# Designing a minibinder against Aas

A tryptophan stands out from a helix of leucines and arginines near the N-terminus of the target, the bifunctional protein Aas from Thermaceae (the sequence may cover just one domain).

Target sequence: MRPPRYQLLYGLFRWLFRRTVRGGLRGVWLRGTLPQGGAVLAANHHSWWDAYVLPVLLFGQPQGFGVVMGEARLSEFGFFRELGGVSASRPRLALAALRRGETLLIFPEGELRSPGGLGPLNEGAAWLARKAGVPLVPVAIRVVLRGQEFPEAYLEVGPPLPPETERLSQALQEMLADLDRALRTAPAEEPLPGFRPVLKGRLSTHERMAGWGAALRRLMGVR

Starting 65-residue minibinder: DKDFDLENDEDFAKFLKFLLEELSDDDLKKFKKFYKAFLKYSGDDDYKDNFKEALFYFVIDVFLR

Co-folded model of the target and the binder:
Amino acid sequence: MRPPRYQLLYGLFRWLFRRTVRGGLRGVWLRGTLPQGGAVLAANHHSWWDAYVLPVLLFGQPQGFGVVMGEARLSEFGFFRELGGVSASRPRLALAALRRGETLLIFPEGELRSPGGLGPLNEGAAWLARKAGVPLVPVAIRVVLRGQEFPEAYLEVGPPLPPETERLSQALQEMLADLDRALRTAPAEEPLPGFRPVLKGRLSTHERMAGWGAALRRLMGVR
Amino acid sequence: DKDFDLENDEDFAKFLKFLLEELSDDDLKKFKKFYKAFLKYSGDDDYKDNFKEALFYFVIDVFLR
Repeated sequence: MRPPRYQLLYGLFRWLFRRTVRGGLRGVWLRGTLPQGGAVLAANHHSWWDAYVLPVLLFGQPQGFGVVMGEARLSEFGFFRELGGVSASRPRLALAALRRGETLLIFPEGELRSPGGLGPLNEGAAWLARKAGVPLVPVAIRVVLRGQEFPEAYLEVGPPLPPETERLSQALQEMLADLDRALRTAPAEEPLPGFRPVLKGRLSTHERMAGWGAALRRLMGVR
Repeated sequence: DKDFDLENDEDFAKFLKFLLEELSDDDLKKFKKFYKAFLKYSGDDDYKDNFKEALFYFVIDVFLR
């Protein structure tokens, strides 16, 4: 059982992350099923929001989760170590998290990259999955401003992969290509078909004003 | 391990109870001081979220420094 300090901070950071995402995005949509622990979750990283949206969906998992990040980020925000942040230079800590049954979130490109195609992948995600004997699960993410006032986050979780970096790269490239095609072809003002909403976020200015108009009519009477 | 959803009012009440039970007598004095300061500067709108933000800083100050 983790110390009370951890449990208090976990609850506060879960709230902070959800509040941040719900305040900045119209919503988060998911296709597929996130692992319930004991897996390497490997995602592309092309948006500032990726590092918020994924943890928001992982909070509340009974086994917990960890996030691999750079030593500079951990030094800047040292409290992340207490919440499951793991230095990319400390693979033994990452293995320990997986062996405790945690999901380990990794961005195998190693850094936030420009929007677009998948960059080169580091070997760490596949190596960790192989070494810990856990599934390697790809996640494609796009956070996009479309036909609604605020951006939308779309995540697709693929099936477990052989623990090989080439297979991870191929899967993520294919998943991103499919996701980008859906974004180009779907009606811009509607969520992508086949994705379910998993976090409702910020209503448009128009929707908020319409809501106030309806509330006011109720107070003043039926019209 | 306890898993608090602070957007749920029942869980938030449980979180506060858990926090207060973990505070030393000195830290409880700090909590009372923090709460009085919050009440002095808070507005009516967004009260619940404003308190949770302020509480975040209080918990960091007490437990992480």

All structures and outcomes here are model predictions, untested by experiment. Each trial mutates the best binder so far, called the parent, and is compared with it.

## Trial 1: L6Q, E7S

Q: In the binder's opening loop, Leu6 rests against target Gly11, Leu12 and Trp15, and Glu7 forms salt bridges with target Arg18 and Arg22. What's the binding verdict on L6Q with E7S?

A: Unfavorable: weaker predicted binding, with no reliable placement on the target. Losing both a hydrophobic contact and a negative charge is a plausible cause. The parent stays.

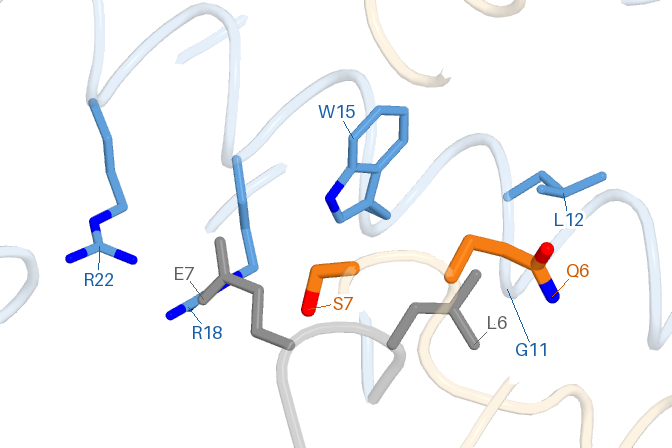
L6Q and E7S laid onto the parent's pose (old side chains gray, new orange), with target Gly11, Leu12, Trp15, Arg18 and Arg22 in blue. Throughout, dashed lines are the polar contacts of just the one model drawn; the text follows the consensus of the predictions, so the two can differ.

## Trial 2: E7D, F18V

Q: Binder Glu7 pairs with those arginines, while Phe18 in helix 1 covers target Pro4, Gln7 and Leu8. Is the E7D, F18V variant a weaker or stronger partner?

A: Stronger, the model suggests, and it becomes the parent. Asp7 keeps both salt bridges, and Val18 touches only target Leu8. Binder Glu22 gains a salt bridge to target Arg5, perhaps because the smaller valine lets the helix settle differently.

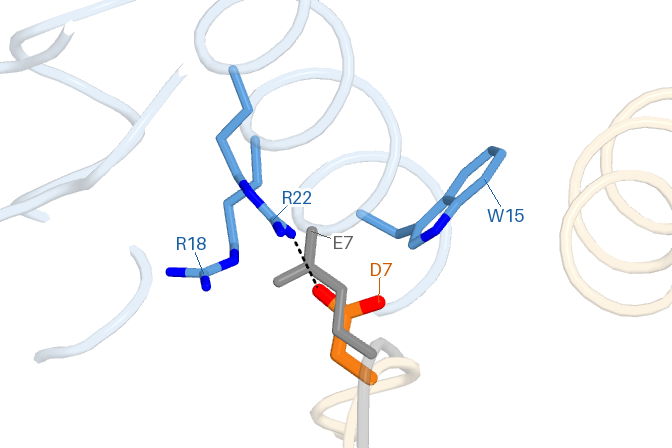
E7D with target Trp15, Arg18 and Arg22.

## Trial 3: K2Y, F15Y, D27E, F56L

Q: Binder Lys2 grazes target Gln7, Phe15 meets target Leu8 and Leu12, Asp27 has no lasting contact, and Phe56 lies against target Leu12, Phe13 and Leu16. Do K2Y, F15Y, D27E and F56L damage the interface?

A: No, they are predicted to benefit binding, and all are kept. Tyr2 makes a backbone hydrogen bond to target Gln7, Tyr15 hydrogen-bonds to the backbone of target Leu8, and the longer Glu27 pairs with target Arg5. Tyr15 and Leu56 preserve the old packing, so the gain may come from adding polar links around an intact hydrophobic patch.

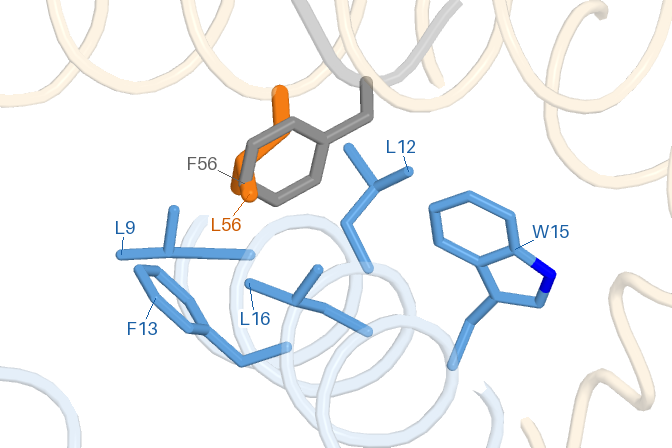
F56L among target Leu12, Phe13 and Leu16.

## Trial 4: D1S, Y15K, E27W, K52L

Q: Binder Asp1 touches target Met1, Tyr15 holds target Leu8 and Leu12, Glu27 pairs with target Arg5, and Lys52 lies along target Trp15. Do D1S, Y15K, E27W and K52L make a better binder?

A: No, a far worse one in the prediction, and they are dropped. No convincing complex emerges. Placing lysine's charge against leucines and removing a salt bridge could both contribute.

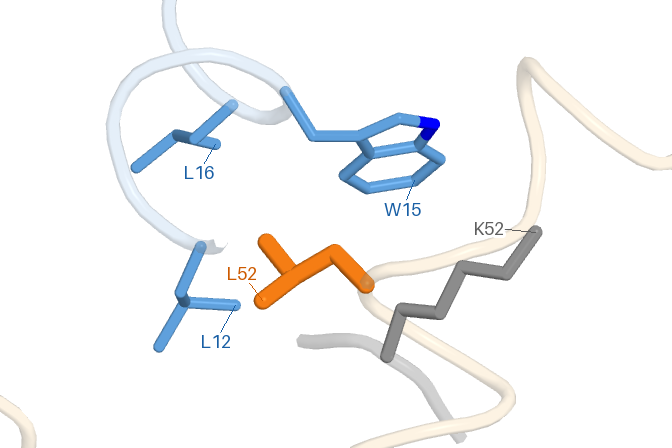
K52L beside target Leu12, Trp15 and Leu16.

## Trial 5: E22Y, L23E

Q: Binder Glu22 contacts target Pro4 and Leu8 and makes a backbone hydrogen bond to target Arg5, which binder Leu23 only brushes. What happens to binding with E22Y and L23E?

A: Predicted binding deteriorates sharply, so the parent stands. The pose is uncertain, but tyrosine may fit poorly at the end of helix 1, or Glu23 may unsettle the following loop.

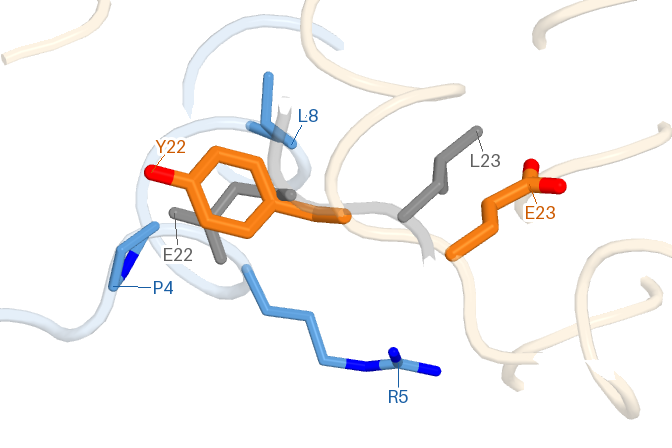
E22Y and L23E near target Pro4, Arg5 and Leu8.

## Trial 6: L6I, L23W

Q: Binder Leu6 sits against target Leu12 and Trp15, and Leu23 skims target Arg5. What's the verdict on L6I with L23W?

A: Unfavorable: much weaker predicted binding and no dependable pose, so neither is kept. Isoleucine branches nearer the backbone and may distort the loop, while tryptophan may be too bulky at position 23.

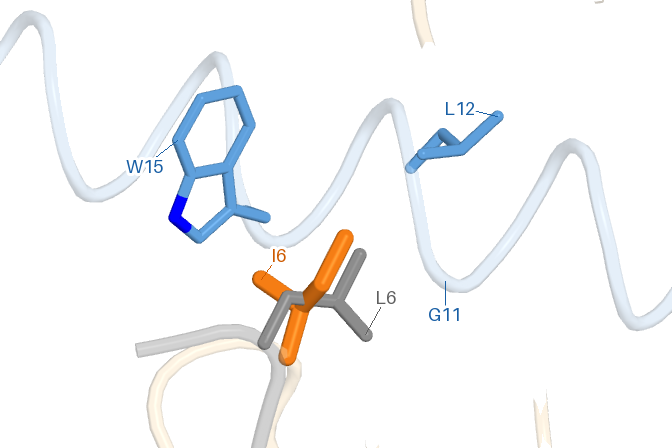
L6I with target Gly11, Leu12 and Trp15.

## Trial 7: L19E, E22M, V59L

Q: Binder Leu19 and Glu22 both touch target Leu8, and Val59 in helix 3 meets target Leu9 and Leu12. Is the L19E, E22M, V59L variant a weaker or stronger partner?

A: Far weaker, by prediction, and it is set aside. The model cannot place it reliably. A carboxylate beside target Leu8 makes L19E a natural suspect, though its effect is not isolated.

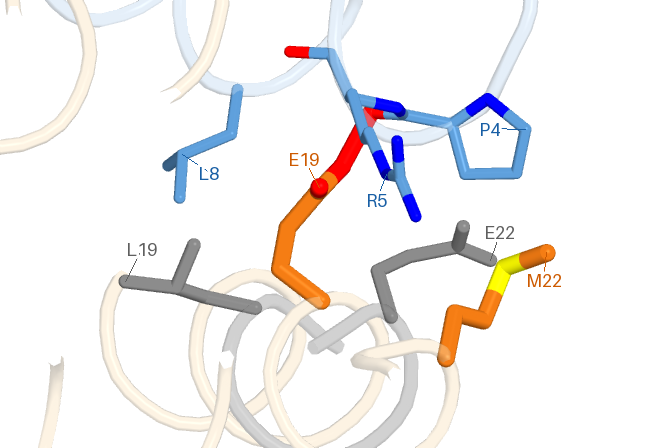
E22M and L19E near target Pro4, Arg5 and Leu8.

## Trial 8: F63I, L64V

Q: Binder Phe63 leans on target Arg5 and Leu8, and Leu64 on target Leu9, Phe79 and Glu82. Do F63I and L64V damage the interface?

A: Yes, computed binding suffers badly, with no clear bound arrangement, and the parent remains. Losing the aromatic ring may matter, and two adjacent beta-branched residues could fray the end of helix 3.

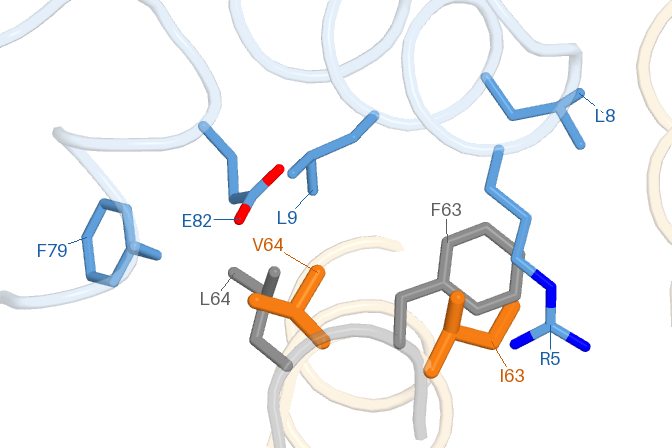
F63I and L64V laid onto the parent's pose, with target Arg5, Leu8, Leu9, Phe79 and Glu82.

## Trial 9: Y15Q, L56F

Q: Binder Tyr15 engages target Leu8 and Leu12, while Leu56 contacts target Leu12, Phe13 and Leu16. Do Y15Q and L56F make a better binder?

A: No, the model predicts a much worse one, without a settled pose, and both are discarded. Earlier parents accommodate Phe56, which points toward Y15Q: glutamine probably cannot replace the ring's broad contact with the leucines.

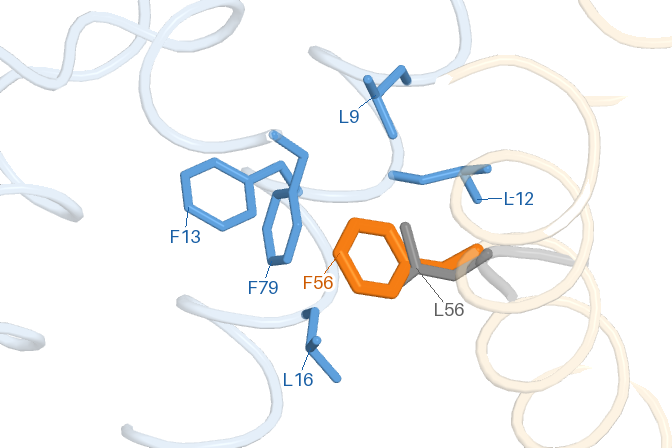
L56F among target Leu9, Leu12, Phe13, Leu16 and Phe79.

## Trial 10: Y15L, L64W

Q: Binder Tyr15 both packs against and hydrogen-bonds to target Leu8, and Leu64 touches target Leu9, Phe79 and Glu82. What happens with Y15L and L64W?

A: Binding is expected to deteriorate greatly, and the parent is unchanged. No trustworthy complex shows why, but leucine lacks tyrosine's ring and hydroxyl, and tryptophan may crowd the edge of the site.

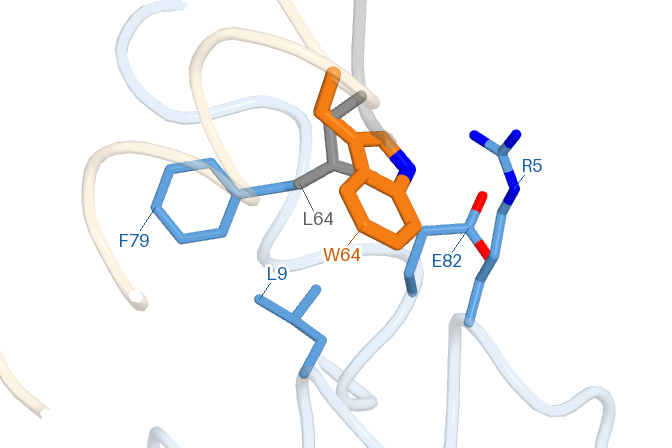
L64W with target Arg5, Leu9, Phe79 and Glu82.

## Trial 11: D1T, K52A, E53Q, L56E

Q: Binder Asp1 touches target Met1, Lys52 and Glu53 contact target Trp15, Glu53 also pairs with target Arg19, and Leu56 faces target Leu12, Phe13 and Leu16. What's the verdict on D1T, K52A, E53Q and L56E?

A: Unfavorable: far weaker predicted binding, and none is retained. The new contacts cannot be read with confidence, but burying Glu56 among hydrophobic side chains seems the likeliest cost.

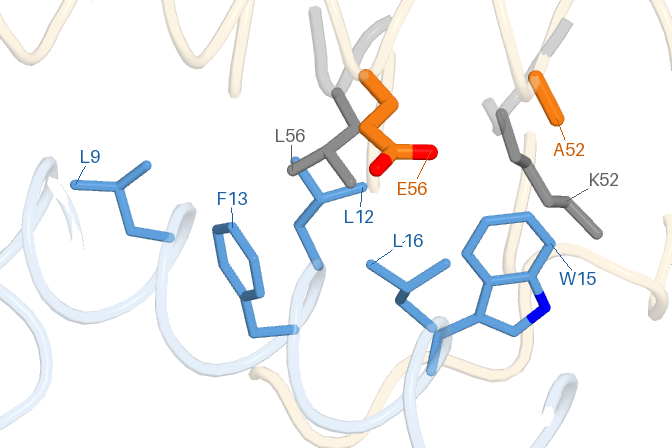
L56E and K52A beside target Leu12, Phe13, Trp15 and Leu16.

## Trial 12: E53I, V59L

Q: Binder Glu53 touches target Trp15 and pairs with target Arg19, while Val59 meets target Leu9 and Leu12. Is the E53I, V59L variant a weaker or stronger partner?

A: Stronger, as modelled, and it becomes the parent. Ile53 gives up the salt bridge but stays on target Trp15, Leu59 rests on target Leu12, and binder Glu22 pairs with target Arg5. A nonpolar neighbor may suit the indole ring better. The result also suggests that V59L is not the main problem in trial 7.

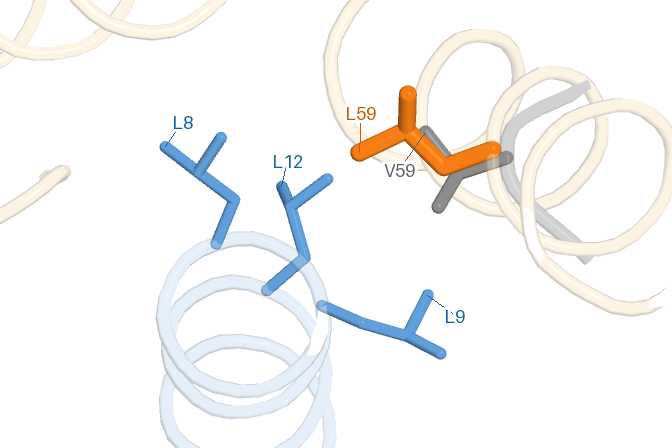
V59L with target Leu8, Leu9 and Leu12.

## Trial 13: K52Y, F63Y

Q: Binder Lys52 lies along target Trp15, and Phe63 against target Arg5 and Leu8. Do K52Y and F63Y damage the interface?

A: Yes, predicted binding suffers severely, no firm pose is found, and both are dropped. Tyrosine may be too rigid to replace lysine's flexible chain, or the hydroxyl at position 63 may lack room.

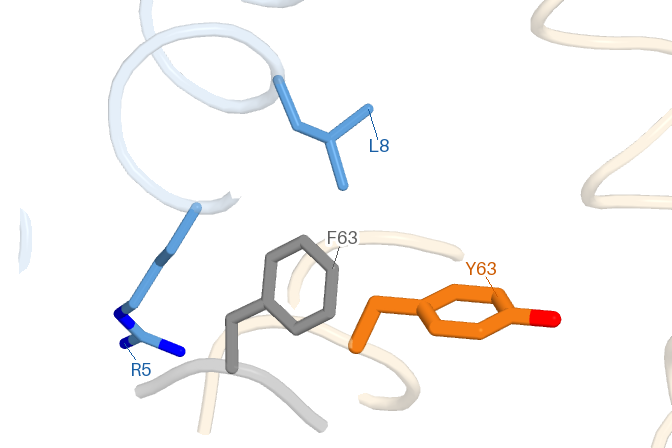
F63Y beside target Arg5 and Leu8.

## Trial 14: K14N, D45P, L64N

Q: Binder Lys14 and Asp45 make no sustained target contact, whereas Leu64 touches target Leu9, Phe79 and Glu82. Do K14N, D45P and L64N make a better binder?

A: Yes, according to the prediction, and all carry forward. Asn14 and Pro45 stay off the interface, and Asn64 merely grazes target Glu82. Binder Val18 regains target Leu8 while Glu22 loses its salt bridge, so the contacts do not readily explain the gain. Proline might stiffen its loop.

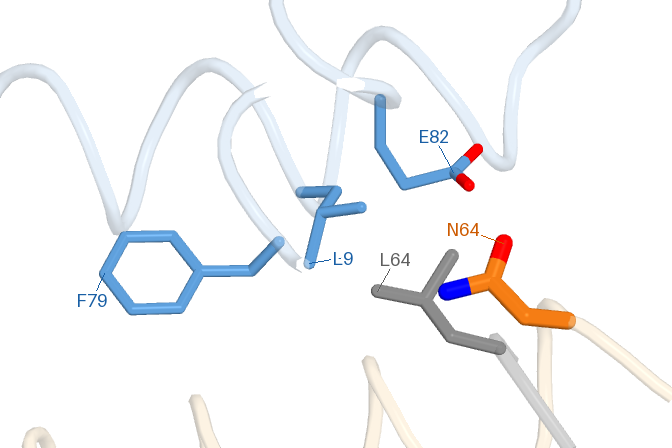
L64N near target Leu9, Phe79 and Glu82.

## Trial 15: D9I, L28V, K33D

Q: Binder Asp9 in helix 1, and Leu28 and Lys33 in helix 2, have no stable target partners. What happens to binding with D9I, L28V and K33D?

A: Modelled binding deteriorates, and the parent stays. The replacements do not engage the target either. Binder Asp7 trades a hydrogen bond with target Trp15 for a salt bridge with target Arg18, and binder Tyr47 gains a hydrogen bond to target Arg19. These shifts offer no clear cause; the binder's own helices may be less stable.

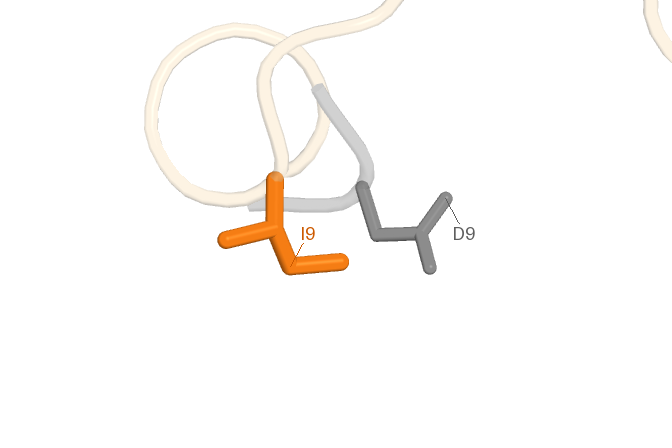
D9I with the parent laid onto the new pose and no target residue close enough to draw.

## Trial 16: Y15V, E22R, I53M

Q: Binder Tyr15 holds target Leu8 and Leu12, Glu22 meets target Pro4, Arg5 and Leu8, and Ile53 touches target Trp15. What's the verdict on Y15V, E22R and I53M?

A: Unfavorable: much weaker predicted binding with no credible pose, so none is adopted. Valine cannot supply tyrosine's ring or side-chain hydrogen bond, and the new arginine may repel target Arg5.

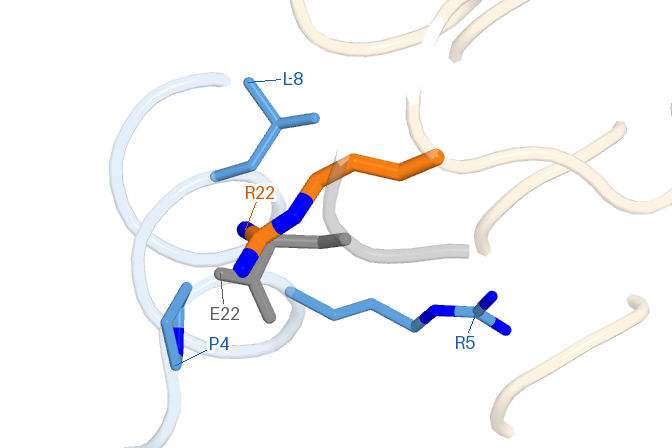
E22R near target Pro4, Arg5 and Leu8.

## What this target wants

The best design comes from trial 14 and is predicted to be far better than the start. It carries K2Y, E7D, K14N, F15Y, F18V, D27E, D45P, E53I, F56L, V59L and L64N.

Final sequence: DYDFDLDNDEDFANYLKVLLEELSDDELKKFKKFYKAFLKYSGDPDYKDNFKIALLYFLIDVFNR

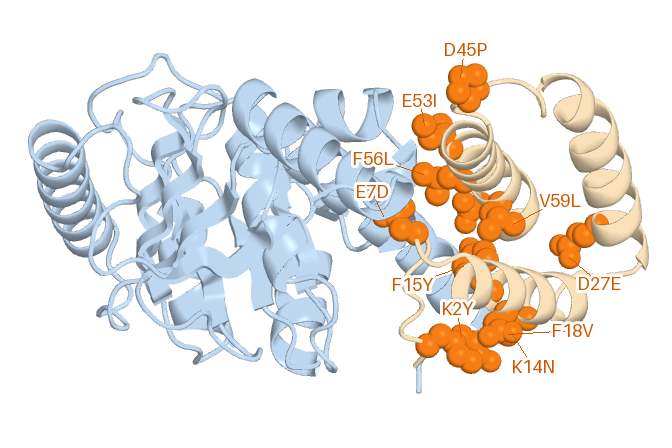
The final complex, with the target pale blue, the binder pale orange and changed side chains as orange spheres.

The predictions favor hydrophobic cover for target Leu8, Leu12 and Phe13, supplied by binder Val18, Leu19, Leu55, Leu56, Leu59, Ile60 and Phe63. Binder Tyr15 adds a ring and a hydrogen bond, and every variant lacking an aromatic residue there fares far worse. Target Trp15 is covered by binder Leu6, Lys52 and Ile53. Around the rim, binder Asp3, Glu27 and Asp49 pair with target Arg14, Arg5 and Arg19, respectively, although position 53 does without its acid and position 64 can be polar.

Because mutations always come in groups, lessons about single positions remain inferences. With that caution, the predictions favor keeping binder Leu6, Glu22, Leu23, Lys52 and Phe63, and avoiding charge at binder positions 15, 19 and 56, which face the target's leucines.